# Mutants of a minibinder against an MFS transporter

The target was an MFS transporter from Betaproteobacteria.

Target sequence: MKAACALVLGLVFSSASFAQTYPSRPIRMVVPLSPGGFADVPTRMLLPRLSAALGKQVYVENKAGAGGTIGADAVAKSAPDGHTLLVTATPHVISAHLYRTLPYDSLKDFAPVAMFGSGPYALVVNPRRLPVASVRELIAAAKTSPGKIDYASSGNGSAQHLVSALFNAMAGIELNHVPYKGSGPAMQDLLGGQVPVSFAGIPNVISAVKAGKLRALAVSTPKRWSELPDVPTVAEAGIAGFEATLWLGLAAPAGTPAEIINRIYAETAMALQDPELQQSFRAAGVNATPMNPQEFGAFIRAEYEKWGKVVRDTGATVN

Starting binder: MTEEERKEKERKRILERLEIFIKLLVDFIEEQQKKYGPISQFSIGGQLYVKASIDLIAYHYRQIP

This is the structural model for those sequences.
Amino acid sequence: MKAACALVLGLVFSSASFAQTYPSRPIRMVVPLSPGGFADVPTRMLLPRLSAALGKQVYVENKAGAGGTIGADAVAKSAPDGHTLLVTATPHVISAHLYRTLPYDSLKDFAPVAMFGSGPYALVVNPRRLPVASVRELIAAAKTSPGKIDYASSGNGSAQHLVSALFNAMAGIELNHVPYKGSGPAMQDLLGGQVPVSFAGIPNVISAVKAGKLRALAVSTPKRWSELPDVPTVAEAGIAGFEATLWLGLAAPAGTPAEIINRIYAETAMALQDPELQQSFRAAGVNATPMNPQEFGAFIRAEYEKWGKVVRDTGATVN
Amino acid sequence: MTEEERKEKERKRILERLEIFIKLLVDFIEEQQKKYGPISQFSIGGQLYVKASIDLIAYHYRQIP
């Protein structure tokens, strides 16, 4: 009799709790990378629309460090109630293979919510240092001088490093890695000619490419970039099957209820239909490319396997 | 808690977050200006960060009860 009453009372209280509106308080959007970076800027463009749609403030918290693992750990350990979310991106699946131990599982401890954006790296050269006009010419130069043509990255184990390592492997060449402490110093040296090659984000190089100070040889995605219609993909330029995409999405802690995940996805997908947001994303080097939770989950698993192979085959490390 | 006390608590939390956002933006602008001069000389990515941050700050400011 007491046990049955306690059970009925517990069910009633649980029903009352589920009558509460999600979200019930402000949402913390953890960006695991630095302010102003490729994950941060599109997120800041998205959040006013997401906040309006959800009826609560959605605010950015940058928790940078260790390839995004500091921010990812904070989210993995947060309540699975939809009030702490992660901006997940390509570094999330790369870091899983670069660090011997993580305080979380990069797949199991997160629930995919939505992809919201994707875009290319541009393979660029400084034509004063390396007067090549195509991917084919770059490959030929690299084969003549193995290990003697440098490329810049934002650091050991960075996405730029791994994309360049993939290019080396698939093209059968030996470009030499020069790691920098961030994309800013790498770009300064690329523009100055201290290093002749880089895979770089569109916003970092588009002005220099238009001015002729850098030459874009290819983009890393399966399709060309709309603002560079005459620049082929790496695959078109002769490396069949080459694909490396900068991607951005939302994840929640594992165990977040499906109705909360689906609500956030639906509002994100609706926001991405806004032409003004789409145009702002393109300026940031990102297409608004929604994927639902199931599609995004499958995409993350494929990316996890792909970059795991690249790390193993190249021996890339964070040191 | 009265309605006025609840509004003041919410207002204070929004303002605390805005202070953090504004400080990050000012620090970014000051650092970039040392290297590049006025905002119009930042990289396209830097210019977009400034605009997106201002828009987000403005949105949150308008949400103050």

All structures and binding outcomes here were predicted by computer, not measured.

## R17V and G45M

Given R17V and G45M, the mutant was expected to far surpass the starting design in binding the target. In the binder's first helix, Arg17 had lain against target Pro26 and Tyr59 and hydrogen-bonded to Gln57; valine kept only the Tyr59 contact. In the second helix, Gly45 had scarcely reached target Val41 and Pro203, whereas methionine rested against both and against Ala284. Binder Phe28 also gained contact with target Gly36.

Covering that nonpolar patch plausibly helped, although neither mutation was tested alone. Both were carried forward in the current lead.

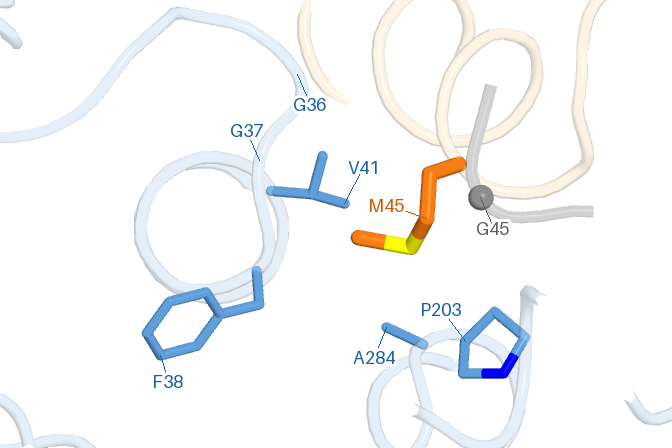
G45M, with the old side chain gray, the new one orange, and target residues including Val41, Pro203 and Ala284 blue. Throughout, dashed lines are the polar contacts of just the one model drawn; the text counts only contacts that most of the models share.

## L48F

The predicted binding outlook for L48F was strongly negative relative to the current lead. Leu48, in the second helix, had nestled against the target's Met45, Ala283 and Ala284. With phenylalanine, the binder could not be placed reliably. The ring preserved nonpolar character, so its bulk or shape may have been the difficulty.

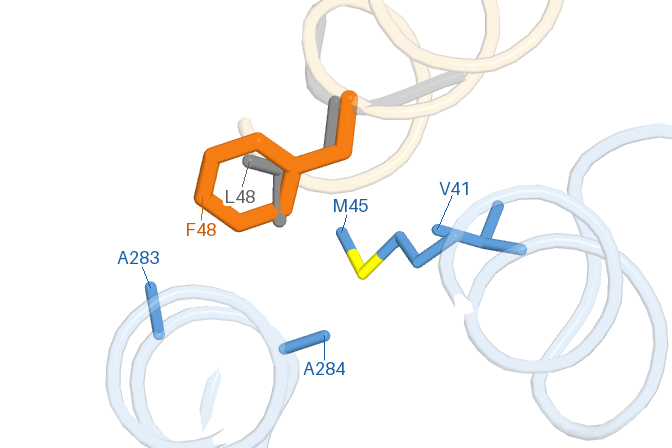
L48F beside target Val41, Met45, Ala283 and Ala284.

## V17A and Y49R

The thing to know about V17A with Y49R was that the pair greatly weakened the modelled interaction. Binder Val17 had touched target Tyr59, while Tyr49, in the second helix, had spread across target Pro35, Gly36, Asp40, Val41 and Arg44. No dependable complex emerged for the mutant. Trading an aromatic ring for a positive charge near target Arg44 could have been costly, but that effect could not be separated from the shortening of residue 17.

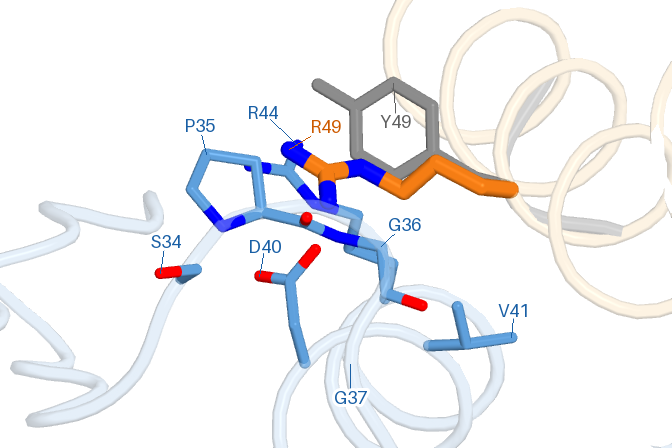
Y49R, overlaid on the earlier design's pose, near target Pro35, Gly36, Asp40, Val41 and Arg44.

## M45F

When it came to M45F, predicted binding became much worse than that of the current lead. Phenylalanine retained the binder methionine's contacts with target Val41, Pro203 and Ala284 and added Phe38, so the contacts alone did not explain the decline. A rigid ring may have fitted this patch less comfortably than a flexible chain.

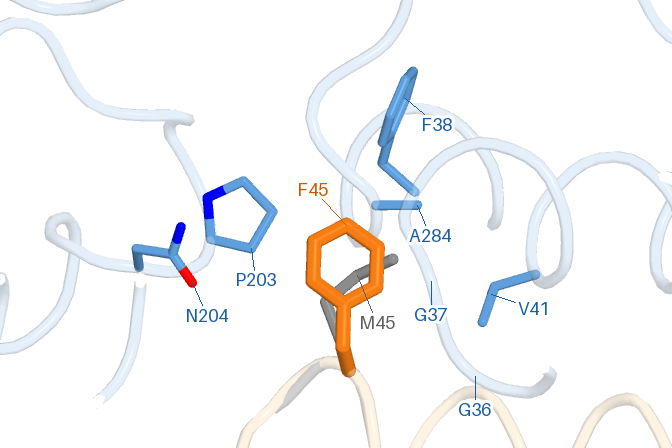
Binder M45F among target Phe38, Val41, Pro203 and Ala284.

## L48G

Given L48G, the mutant was expected to fall far short of the current lead in binding. Glycine removed the side chain that had met target Met45, Ala283 and Ala284, and the binder's position became uncertain. Both the lost nonpolar surface and glycine's tendency to loosen helices could have contributed.

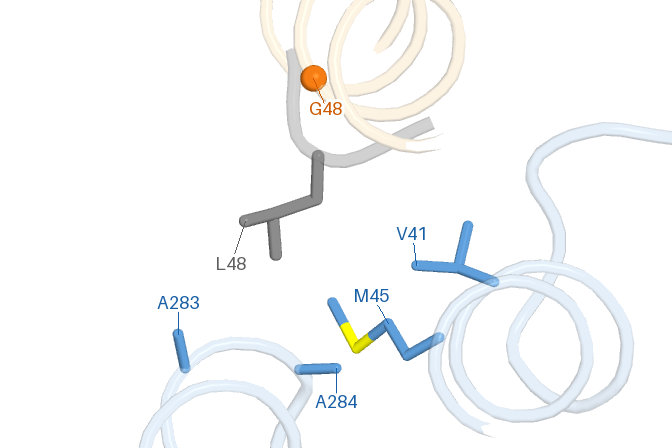
L48G, superimposed on the earlier pose, with target Met45, Ala283 and Ala284.

## I44P

For I44P, the computed binding outlook was sharply unfavorable. Binder Ile44 had leaned on target Pro203, and the mutant gave no trustworthy arrangement to compare. Proline restricts the backbone and lacks an amide hydrogen, so it may have disturbed the second helix as well as that contact.

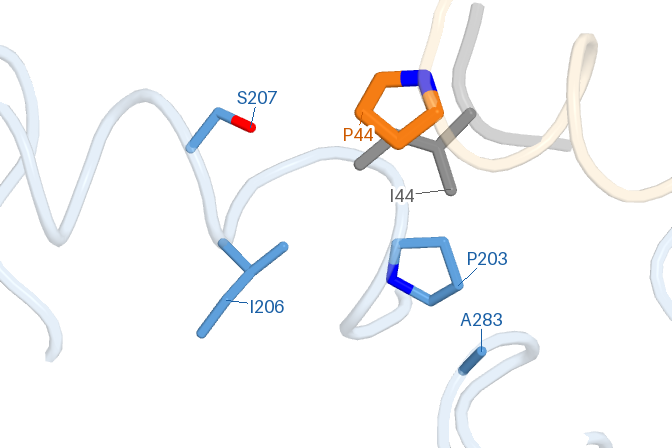
I44P, laid onto the earlier pose, near target Pro203, Ile206, Ser207 and Ala283.

## L48K

The main point about L48K was that it severely weakened the predicted interaction. Lysine put a charge where leucine had met the nonpolar side chains of target Met45, Ala283 and Ala284, and the binding mode was left unresolved. Taken with the phenylalanine and glycine mutants, this suggested a site suited to a medium-sized aliphatic residue.

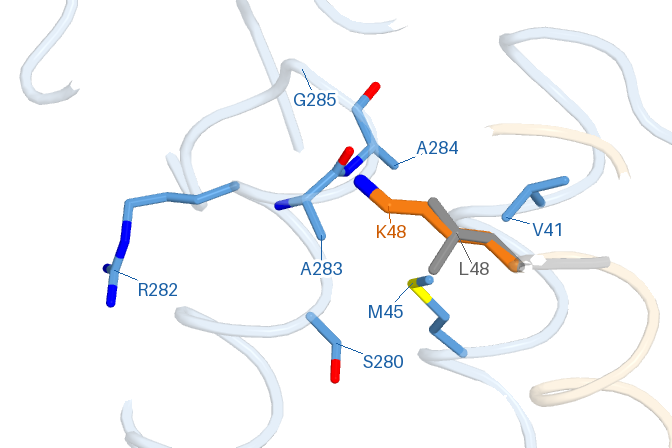
L48K, overlaid on the earlier pose, with target Met45, Arg282, Ala283 and Ala284.

## F21M

Now, with F21M, predicted binding improved over the current lead. Phe21, in the first helix, had contacted target Tyr59 and Val60; methionine kept only Tyr59. Elsewhere, binder Val17 gained contact with target Pro26, and binder Leu56 parted from target Arg44. The flexible chain may have let the helix settle differently, although the contacts offered no clear explanation. F21M joined the current lead.

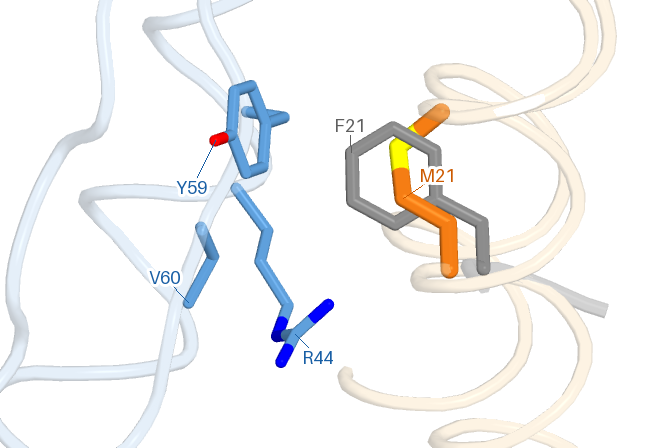
F21M beside target Arg44, Tyr59 and Val60.

## M45S

Given M45S, the mutant was expected to bind far less well than the current lead. Serine formed a hydrogen bond to target Asn204 but gave up methionine's contacts with Val41, Pro203 and Ala284. Farther away, binder Glu10 lost its hydrogen bond to target Gln57, and binder Val17 and Ile20 lost touch with target Gln57 and Tyr59, respectively. The new polar bond apparently did not repay these losses.

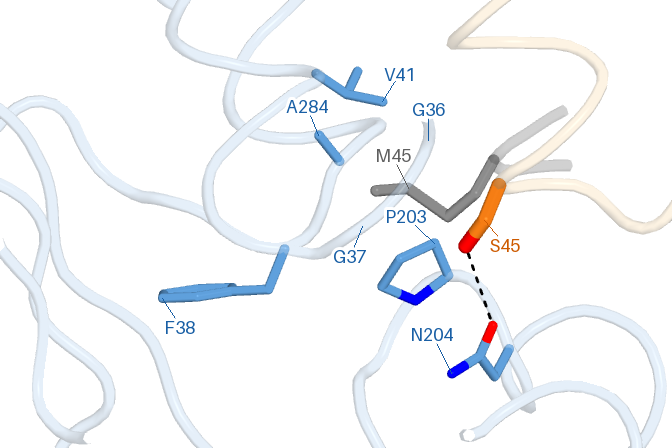
Binder M45S near target Val41, Pro203, Asn204 and Ala284.

## M45Q

The modelled binding outlook for M45Q was strongly negative. Glutamine exchanged methionine's nonpolar contacts for hydrogen bonds to the backbone of target Gly36 and Gly37, and binder Ile44 no longer met target Pro203. Because glutamine resembles methionine in length and flexibility, the result suggested that nonpolar character mattered here in addition to reach.

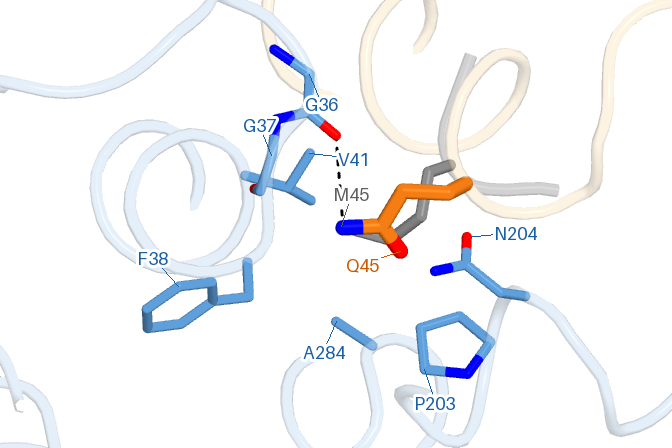
Binder M45Q with target Gly36, Gly37, Val41, Pro203 and Ala284.

## V17Y

The thing to know about V17Y was that it left predicted binding about the same. Binder Val17 had contacted target Pro26, Gln57 and Tyr59; tyrosine kept Tyr59 and hydrogen-bonded to the backbone of target Val60. Binder Leu56 regained target Arg44, but binder Ile20 and Met21 lost target Tyr59, and the bond from binder Glu10 to target Gln57 disappeared. Gains and losses seemed to cancel, and the current lead kept valine.

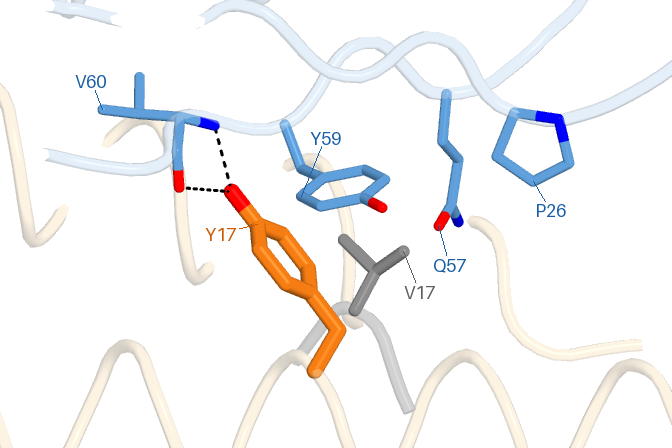
V17Y beside target Pro26, Gln57, Tyr59 and Val60.

## L56K

When it came to L56K, computed binding became far worse. Leu56, in the second helix, had rested on target Leu47 and Pro48, and the lysine mutant had no convincing placement. A charged group was probably a poor match for this nonpolar surface, particularly with target Arg44 nearby.

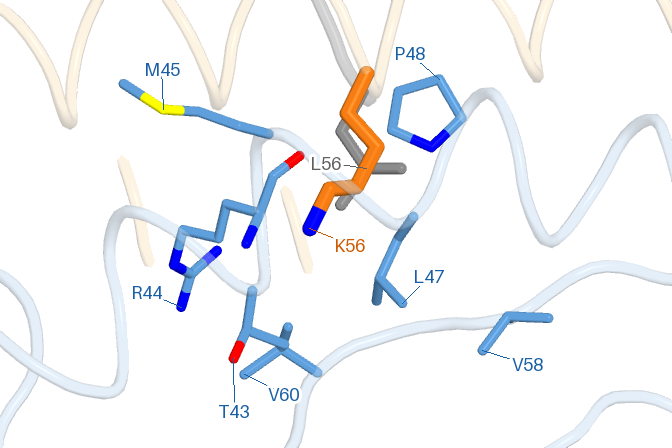
L56K, superimposed on the earlier pose, near target Arg44, Leu47 and Pro48.

## L24Q

Given L24Q, the mutant was expected to surpass the current lead in binding. Leu24, in the first helix, had only grazed target Arg44, Val60 and Asn62. Glutamine hydrogen-bonded to Arg44 and to the Val60 backbone. Binder Arg13 also gained a hydrogen bond to the backbone of target Ser24 and contact with target Arg25. An amide, able both to donate and to accept hydrogen bonds, probably suited these polar partners while sacrificing little packing. L24Q was carried forward.

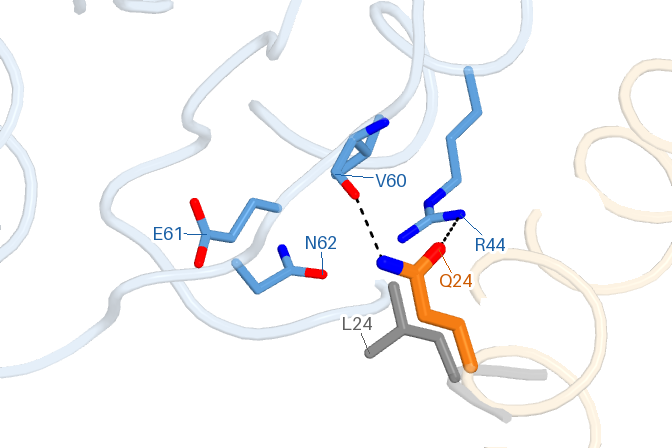
L24Q with target Arg44, Val60, Glu61 and Asn62.

## F28L and A52F

For F28L with A52F, the predicted binding outlook was much poorer than for the current lead. Phe28, in the first helix, had covered target Pro35 and Gly36, while Ala52, in the second, had sat against target Arg44 and Met45. The mutant could not be positioned with confidence. Loss of the flat ring at 28 or crowding at 52 might have been responsible, but neither mutation was examined separately.

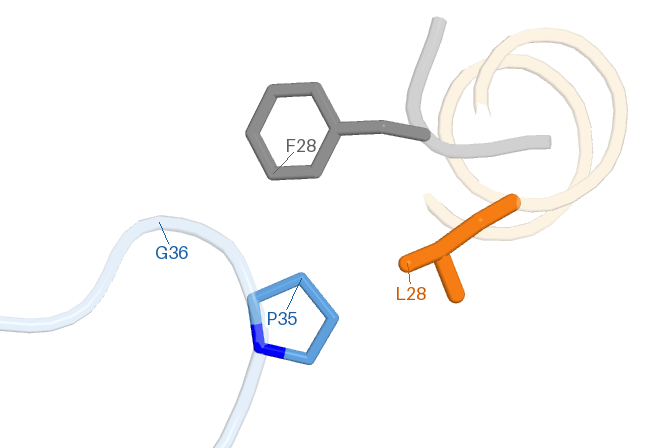
F28L, laid onto the earlier pose, beside target Pro35 and Gly36.

## What the predictions favored

The best design combined R17V, F21M, L24Q and G45M, and its predicted binding far exceeded that of the starting binder.

Final binder: MTEEERKEKERKRILEVLEIMIKQLVDFIEEQQKKYGPISQFSIMGQLYVKASIDLIAYHYRQIP

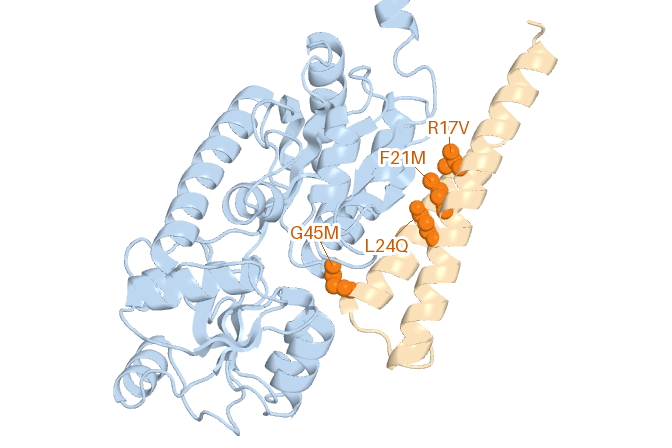
The final complex, with the target pale blue, the binder pale orange and side chains that differ from the start as orange spheres.

The predictions favored a largely nonpolar face on the binder's second helix. It carried Ile44 against target Pro203, a flexible methionine at 45 against target Val41, Pro203 and Ala284, and leucines at 48 and 56 against the target's Met45 and Leu47 patches, respectively. Aromatic residues at binder positions 28 and 49 covered the target's Pro35 and Gly36, and a small alanine sat at 52, although support for these choices came only from paired mutations.

On the first helix, the predictions accepted valine or tyrosine at 17 and preferred methionine to phenylalanine at 21, both positions facing target Tyr59. They favored glutamine at 24, where it reached target Arg44 and the Val60 backbone.

They disfavored proline at binder position 44, glycine at 48, phenylalanine at 45 or 48, lysine at 48 or 56, and serine or glutamine at 45. A hydrogen-bonding side chain improved predicted binding where it replaced a marginal contact, but lowered it where it displaced established nonpolar packing.